A glutamate stands out on one helix of this target, and the starting nanobody surrounds it with hydrogen-bond donors. Around it lies a mostly helical surface of leucines and threonines, with a second glutamate and a phenylalanine farther along. The target is a HEAT repeat domain-containing protein from Nitrospirales, or possibly one domain of it. Every structure here is a model, and every effect on binding is predicted from such models rather than measured.

Target sequence: MYIKTDPKNSEGSSRTLLFHQDPDIRLDAALQLGGDTNRIADQRLALEALTTALEDPCSTVQEAVLQSLMRMSVKNG

Starting nanobody: QVQLVESGGGLVQPGGSLRLSCAASGFTLSNYDTGWYRQAPGKQRELVARFLASTLAMYADSVKGRFTISGDNAKNTVYLQMNSLKPEDTAVYYCNAVRVDLGGGIRYYSYWGQGTQVTVSS

The two are predicted to dock like this:
């Protein structure tokens, strides 16, 4: 049985959020990171990527990032 | 006082190397997600390298294989080793540290250094 060590879903979206040139694509990645996952490793990576992306130069991306952080905050308590 | 201070920038020829340092005071850097950004004149600030606490490092494609982010927790410092420098690497380089706490609401912390100029020119 495989241990869940595949951060691929969150890693792909995290890379896109942090580095993609197109802000619309970064926005979609931010929303994906906030809408996901029951894997603890993916949740931690998503949180760290979203936290980093609060410094995104595009305000609409920042707003999407904040929305995803708020969704994660409600689930955690 | 909370502060990040970058150092190590300068003028270098193409193909050369520089090592940037970012020293934190007033807080423990290893509790934060840290990274390096750069901004060239007339361009938006872009992320260059990011240290994520649960994984190693992520890099912009333009610097992958040439730049390495690292840290020294005992010195409360993060580094960017820049090798094989190109003229397009010319920019002001900024260190950033961020943290989000979700307990009892969202608390966001973000600190920036003043920047250090890197110029790659013959």
């Amino acid at each position: 049985m495989y241990i869940k060590t595949d951060p691929k879903n969150s890693e792909g979206s995290s890379r896109t959020l942090l580095f993609h040139q197109d802000p619309d694509i970064r926005l979609d990645a931010a929303l994906q990171l906030g809408g996901d996952t029951n894997r603890i490793a993916d949740q931690r990576l998503a949180l760290e990527a979203l936290t980093t992306a609060l410094e995104d130069p595009c305000s609409t991306v920042q707003e999407a990032v904040l929305q995803s952080l708020m969704r994660m905050s409600v689930k955690n308590g | 006082q909370v502060q990040l201070v970058e150092s190590g920038g300068g003028l270098v020829q193409p193909g050369g190397s520089l090592r940037l340092s970012c020293a934190a005071s007033g807080f423990t850097l290893s509790n934060y997600d840290t990274g390096w950004y750069r901004q060239a004149p007339g361009k938006q600030r872009e992320l260059v390298a990011r240290f994520l606490a649960s994984t190693l490092a992520m890099y912009a494609d333009s610097v992958k294989g040439r730049f390495t982010i690292s840290g020294d927790n005992a010195k409360n410092t993060v580094y960017l080793q820049m090798n094989s420098l190109k003229p397009e690497d010319t920019a002001v380089y900024y260190c950033n540290a961020v943290r989000v706490d979700l307990g009892g609401g969202i608390r966001y912390y973000s600190y920036w250094g003043q920047g250090t100029q890197v110029t790659v020119s013959s």

Residues are numbered sequentially along each chain, not by an antibody scheme. The encircled glutamate is the target's E55, whose partners are the binder's Y108 and S110 in CDR3 and W112 in the framework. CDR2 covers the target's E48, T52 and F19, while the tip of CDR3 reaches its L47, L69 and M70.

The first variant is R50Y + S54R, both in the binder's CDR2. R50 lies against the target's T52 and hydrogen-bonds to it, and S54 only grazes the target's R44 and E48. The pair is computed to be unfavorable. Y50 keeps the bond to T52, reaches L18 and bonds to the backbone of E48, but R54 finds no lasting partner and the binder's A53 loses its backbone bond to E48. The larger side chains may unsettle the loop, though neither can be blamed alone.

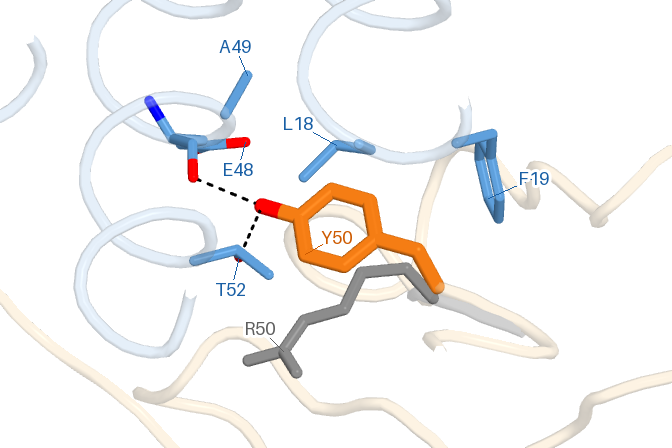
R50Y beside the target's L18, F19, E48, A49 and T52, with the old side chain gray, the new one orange and target residues blue. Here and below, any dashes link polar atoms that lie close in one sampled model; the description keeps to bonds found in a majority of the models.

T55D + R107S changes a CDR2 residue and a CDR3 residue, neither in regular contact with the target. The swaps are predicted to be harmless but bring no gain, so the starting design remains the running best. The new residues also stay clear of the target, which probably explains why the shift in charge matters so little.

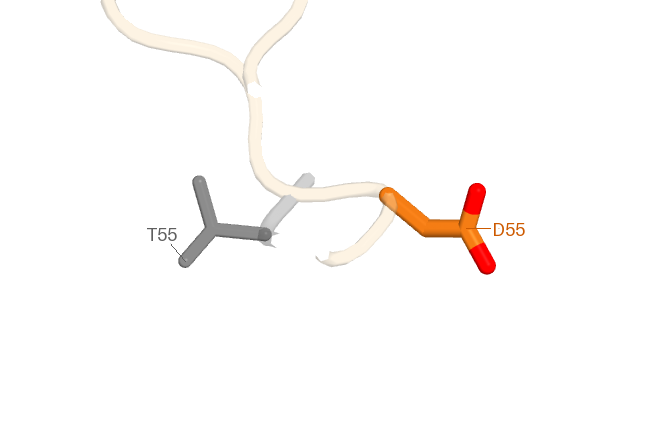
T55D, with the old binder laid onto the new pose and no target residue close enough to draw.

In A53R + Y108V, the binder gives up an alanine whose backbone bonds to the target's E48 and a tyrosine that touches its L54 and bonds to E55. The computed effect is neutral. R53 merely brushes E48, forming no salt bridge, and V108 keeps the L54 contact without the hydrogen bond. E55 may have enough other donors to spare one, unless the two swaps offset each other.

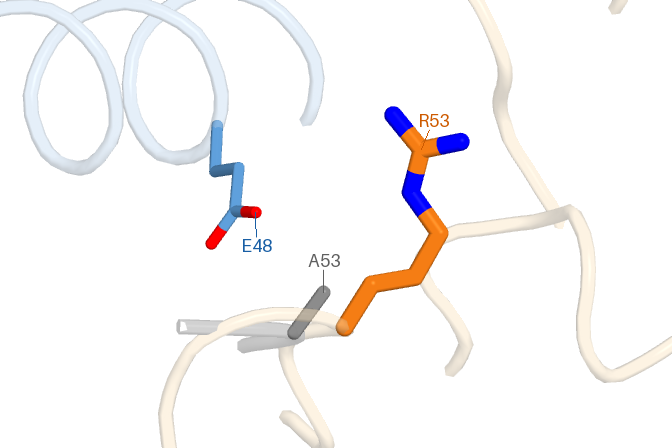
A53R next to the target's E48.

A53I + S54N revisits the same CDR2 turn, where A53 bonds to the target's E48 and S54 skims R44 and E48. This variant is predicted to make no real difference. I53 retains the backbone bond and N54 is as loosely engaged as the serine, so the extra bulk seems to find nothing to hold.

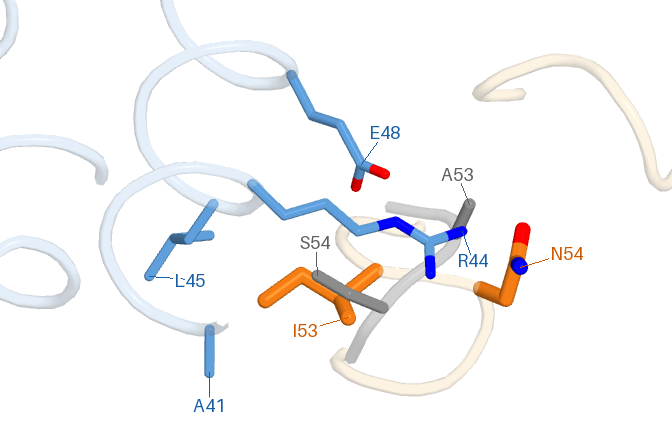
A53I + S54N near the target's A41, R44, L45 and E48.

Next comes A53P alone, again at the residue whose backbone bonds to the target's E48. It is computed to be favorable and becomes the running best. P53 touches E48 only lightly and loses that bond, but the binder's D33 no longer presses its negative charge against E48, and framework Q44 meets the target's P57. Proline restricts the backbone, and may hold CDR2 in a shape that suits this helix.

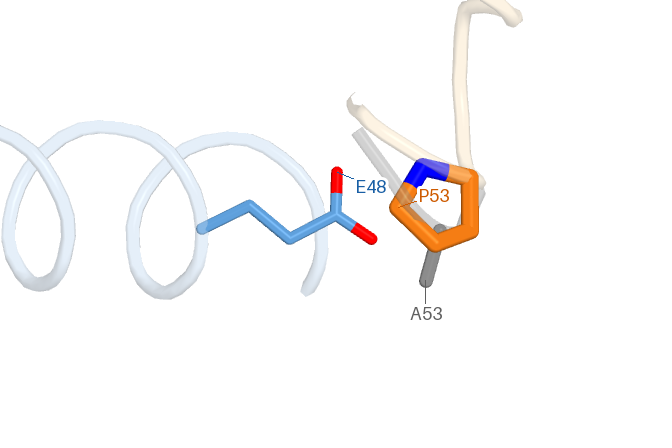
A53P alongside the target's E48.

V98H replaces a CDR3 valine that rests against the target's T51 and E55. The prediction is that it is harmful. H98 bonds to the backbone of T51 and touches T52, but the binder's R50 loses its bond to T52 and its L52 parts from the target's E48. The ring probably needs more room than this spot offers and displaces its neighbors.

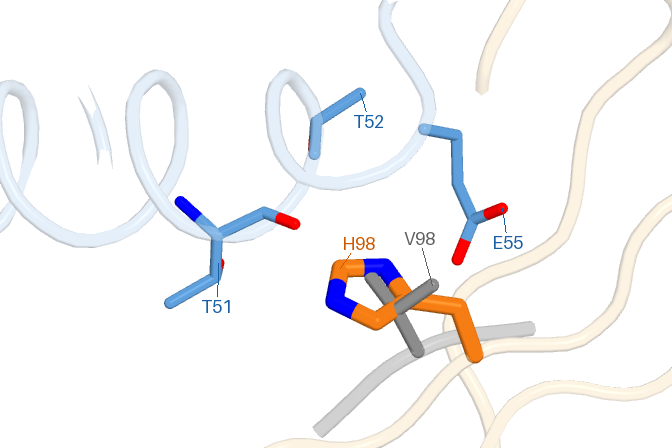
V98H among the target's T51, T52 and E55.

T55D + V98H combines that swap with one at the binder's T55, which in the running best leans on the target's L45. Together they are computed to be unfavorable. D55 leaves L45, H98 sits on T51 and T52, and the binder's S54 loses the two hydrogen bonds to E48 that it makes in the running best. The binder's R45 and R50 gain salt bridges to E55 and E48, while its D33 again comes close to E48. The histidine alone may account for the setback, and the added ion pairs do not rescue it.

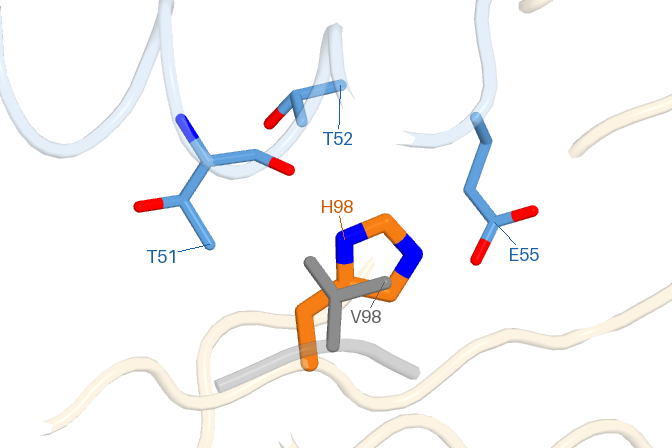
V98H in the double variant, with the target's T51, T52 and E55.

Y32R + M58L alters a CDR1 tyrosine with no consistent target contact and a CDR2 methionine lying across the target's R15 and F19. This combination is predicted to be very harmful. The modelled complex is too uncertain for contacts to be read, so it offers no explanation.

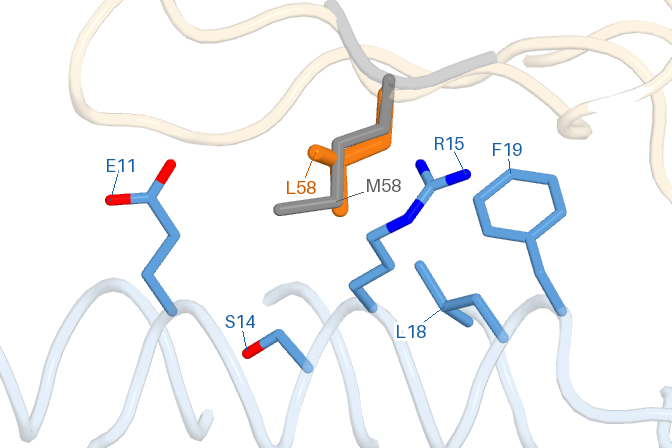
M58L with the target's E11, S14, R15, L18 and F19.

S54Y + V98N removes a serine that touches the target's L45 and bonds twice to E48, along with the valine against T51 and E55. The outcome is computed to be unfavorable. Y54 lies against the target's A41 instead, N98 makes only glancing contacts, and the binder's D33 returns to the side of E48. Either the lost bonds or the lost nonpolar contact could be responsible, although both replacements for V98 now hint that a compact hydrophobic residue suits that position.

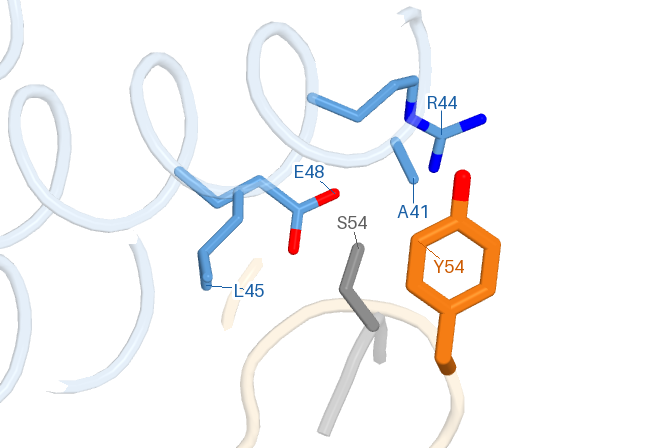
S54Y near the target's A41, R44, L45 and E48.

L56G + M58L acts on CDR2, where L56 has no stable contact with the target and M58 covers its R15 and F19. The pair is predicted to be helpful, and both swaps are carried forward. G56 remains out of contact, L58 touches F19 alone, and the binder's V98 slips off E55, so added contacts do not explain the gain. Glycine may relax the turn, or leucine may fit the aromatic ring more neatly. The result also makes Y32R the likelier cause of the earlier large loss.

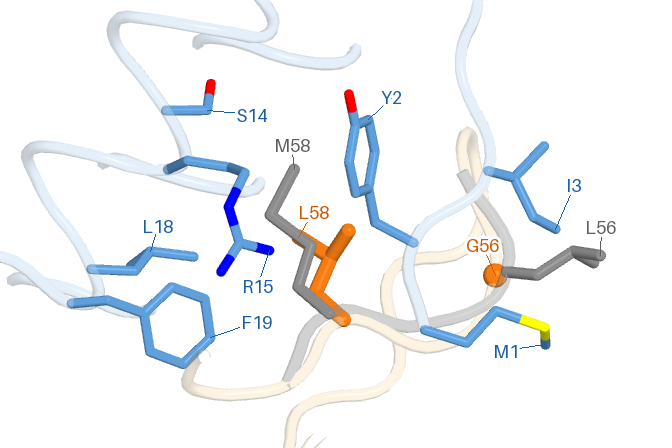
M58L + L56G with the target's M1, Y2, I3, S14, R15, L18 and F19.

Y59W enlarges a CDR2 residue that hydrogen-bonds to the target's R15 through its backbone. This swap is computed to be unfavorable. The bond survives, and the binder's K64 even moves away from the like-charged R15. The contacts give no reason for the decline, though the indole may be too bulky here.

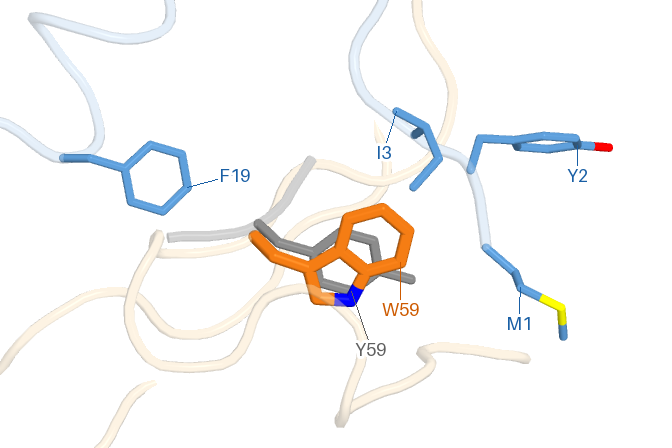
Y59W with the target's M1, Y2, I3 and F19.

With L52I + Y59K, the binder changes the leucine resting on the target's E48 as well as the tyrosine whose backbone bonds to R15. The predicted harm is large. Both contacts persist and K64 again leaves R15, so the cause is not apparent. A β-branched side chain might distort CDR2, or the lysine might be unwelcome near the target's arginine.

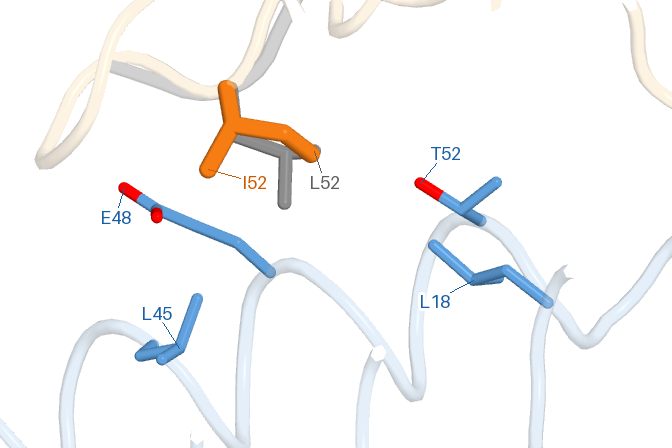
L52I among the target's L18, L45, E48 and T52.

D33N + V100L involves a CDR1 aspartate at the fringe of the target's E48 and T51, and a CDR3 valine against T51. The variant is computed to be favorable and takes over as the running best. N33 has no lasting contact, while L100 spans T51 and L69. The binder's R50 loses its bond to T52 and L102 its backbone bond to the target's S73. Removing an acid near E48 and extending the hydrophobic contact are both plausible gains, but their shares cannot be separated.

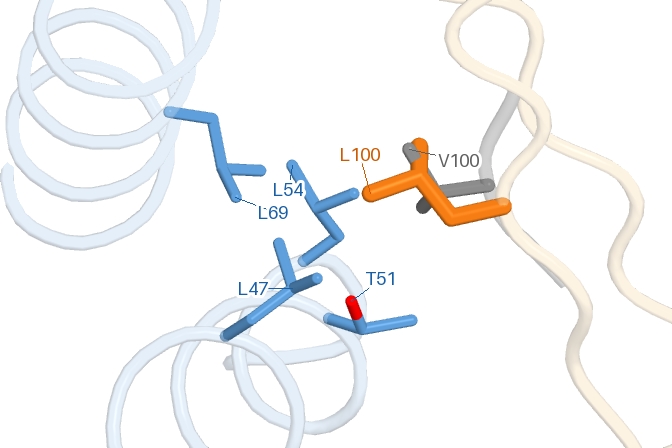
V100L with the target's L47, T51, L54 and L69.

P53S + Y59F exchanges the proline, now seated against the target's E48, and the tyrosine with its backbone bond to R15. It is predicted to be harmful. S53 forms two hydrogen bonds to E48, and F59 keeps the bond to R15. The result fits the idea that the proline's rigidity is worth more than extra bonds, although the missing tyrosine hydroxyl could contribute.

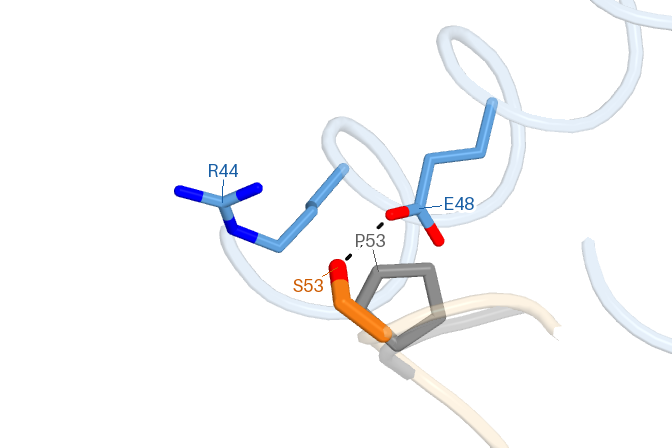
P53S beside the target's R44 and E48.

Y59L puts an aliphatic side chain on the residue whose backbone bonds to the target's R15. The swap is predicted to be harmless, without improving on the running best. The bond holds, though the binder's I106 loses touch with the target's L69. An aromatic ring is apparently not required at this position.

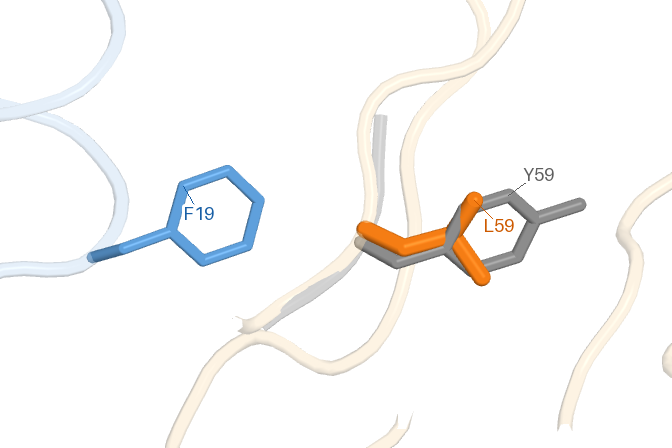
Y59L near the target's F19.

Y59M tries a more flexible side chain in place of the same R15-bonded tyrosine. The computed outcome is essentially unchanged, and the tyrosine stays. Again the backbone bond remains and the binder's I106 leaves L69, consistent with a position that works mainly through its main chain.

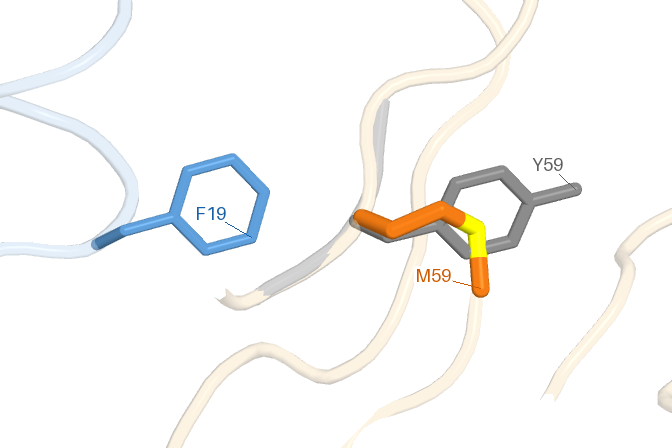
Y59M near the target's F19.

The best design overall carries D33N + A53P + L56G + M58L + V100L. It is predicted to bind far better than the starting nanobody, and its interface is modelled with confidence.

Final nanobody: QVQLVESGGGLVQPGGSLRLSCAASGFTLSNYNTGWYRQAPGKQRELVARFLPSTGALYADSVKGRFTISGDNAKNTVYLQMNSLKPEDTAVYYCNAVRLDLGGGIRYYSYWGQGTQVTVSS

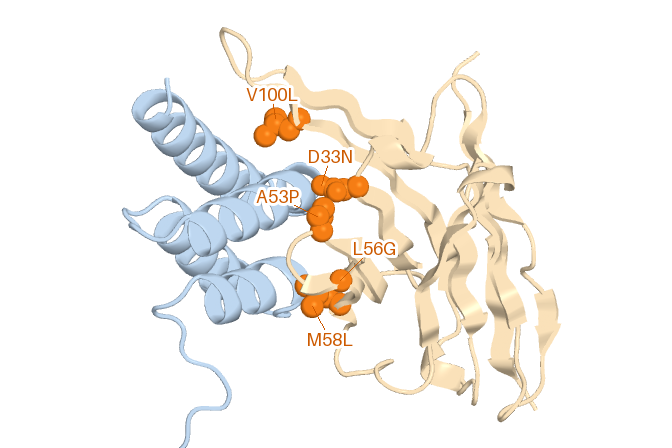
The whole final complex, with the target pale blue, the binder pale orange and the side chains that differ from the start as orange spheres.

Against this target, the predictions favor polar partners for two glutamates, flanked by nonpolar contacts. The target's E55 takes hydrogen bonds from the binder's Y108, S110 and W112, of which the tyrosine may be dispensable. Its E48 is served by a small donor at binder position 54, with L52 and a rigid P53 alongside and an uncharged residue at 33. In CDR3, aliphatic side chains at 100, 102 and 106 cover the target's L47, T51, L69 and M70. At the other end, the binder's L47, L58 and A60 gather around F19, with glycine in the turn at 56, while R15 pairs with the binder's D61 and the backbone of residue 59, where tyrosine, leucine and methionine serve about equally.

The predictions disfavor histidine at binder position 98 and tryptophan at 59. More tentatively, because these swaps come only in pairs, they argue against asparagine at 98, large residues at 54, Y32R, R50Y, P53S and the combination L52I + Y59K. Extra hydrogen bonds or salt bridges are not enough by themselves, since several variants add them and are still predicted to bind less well.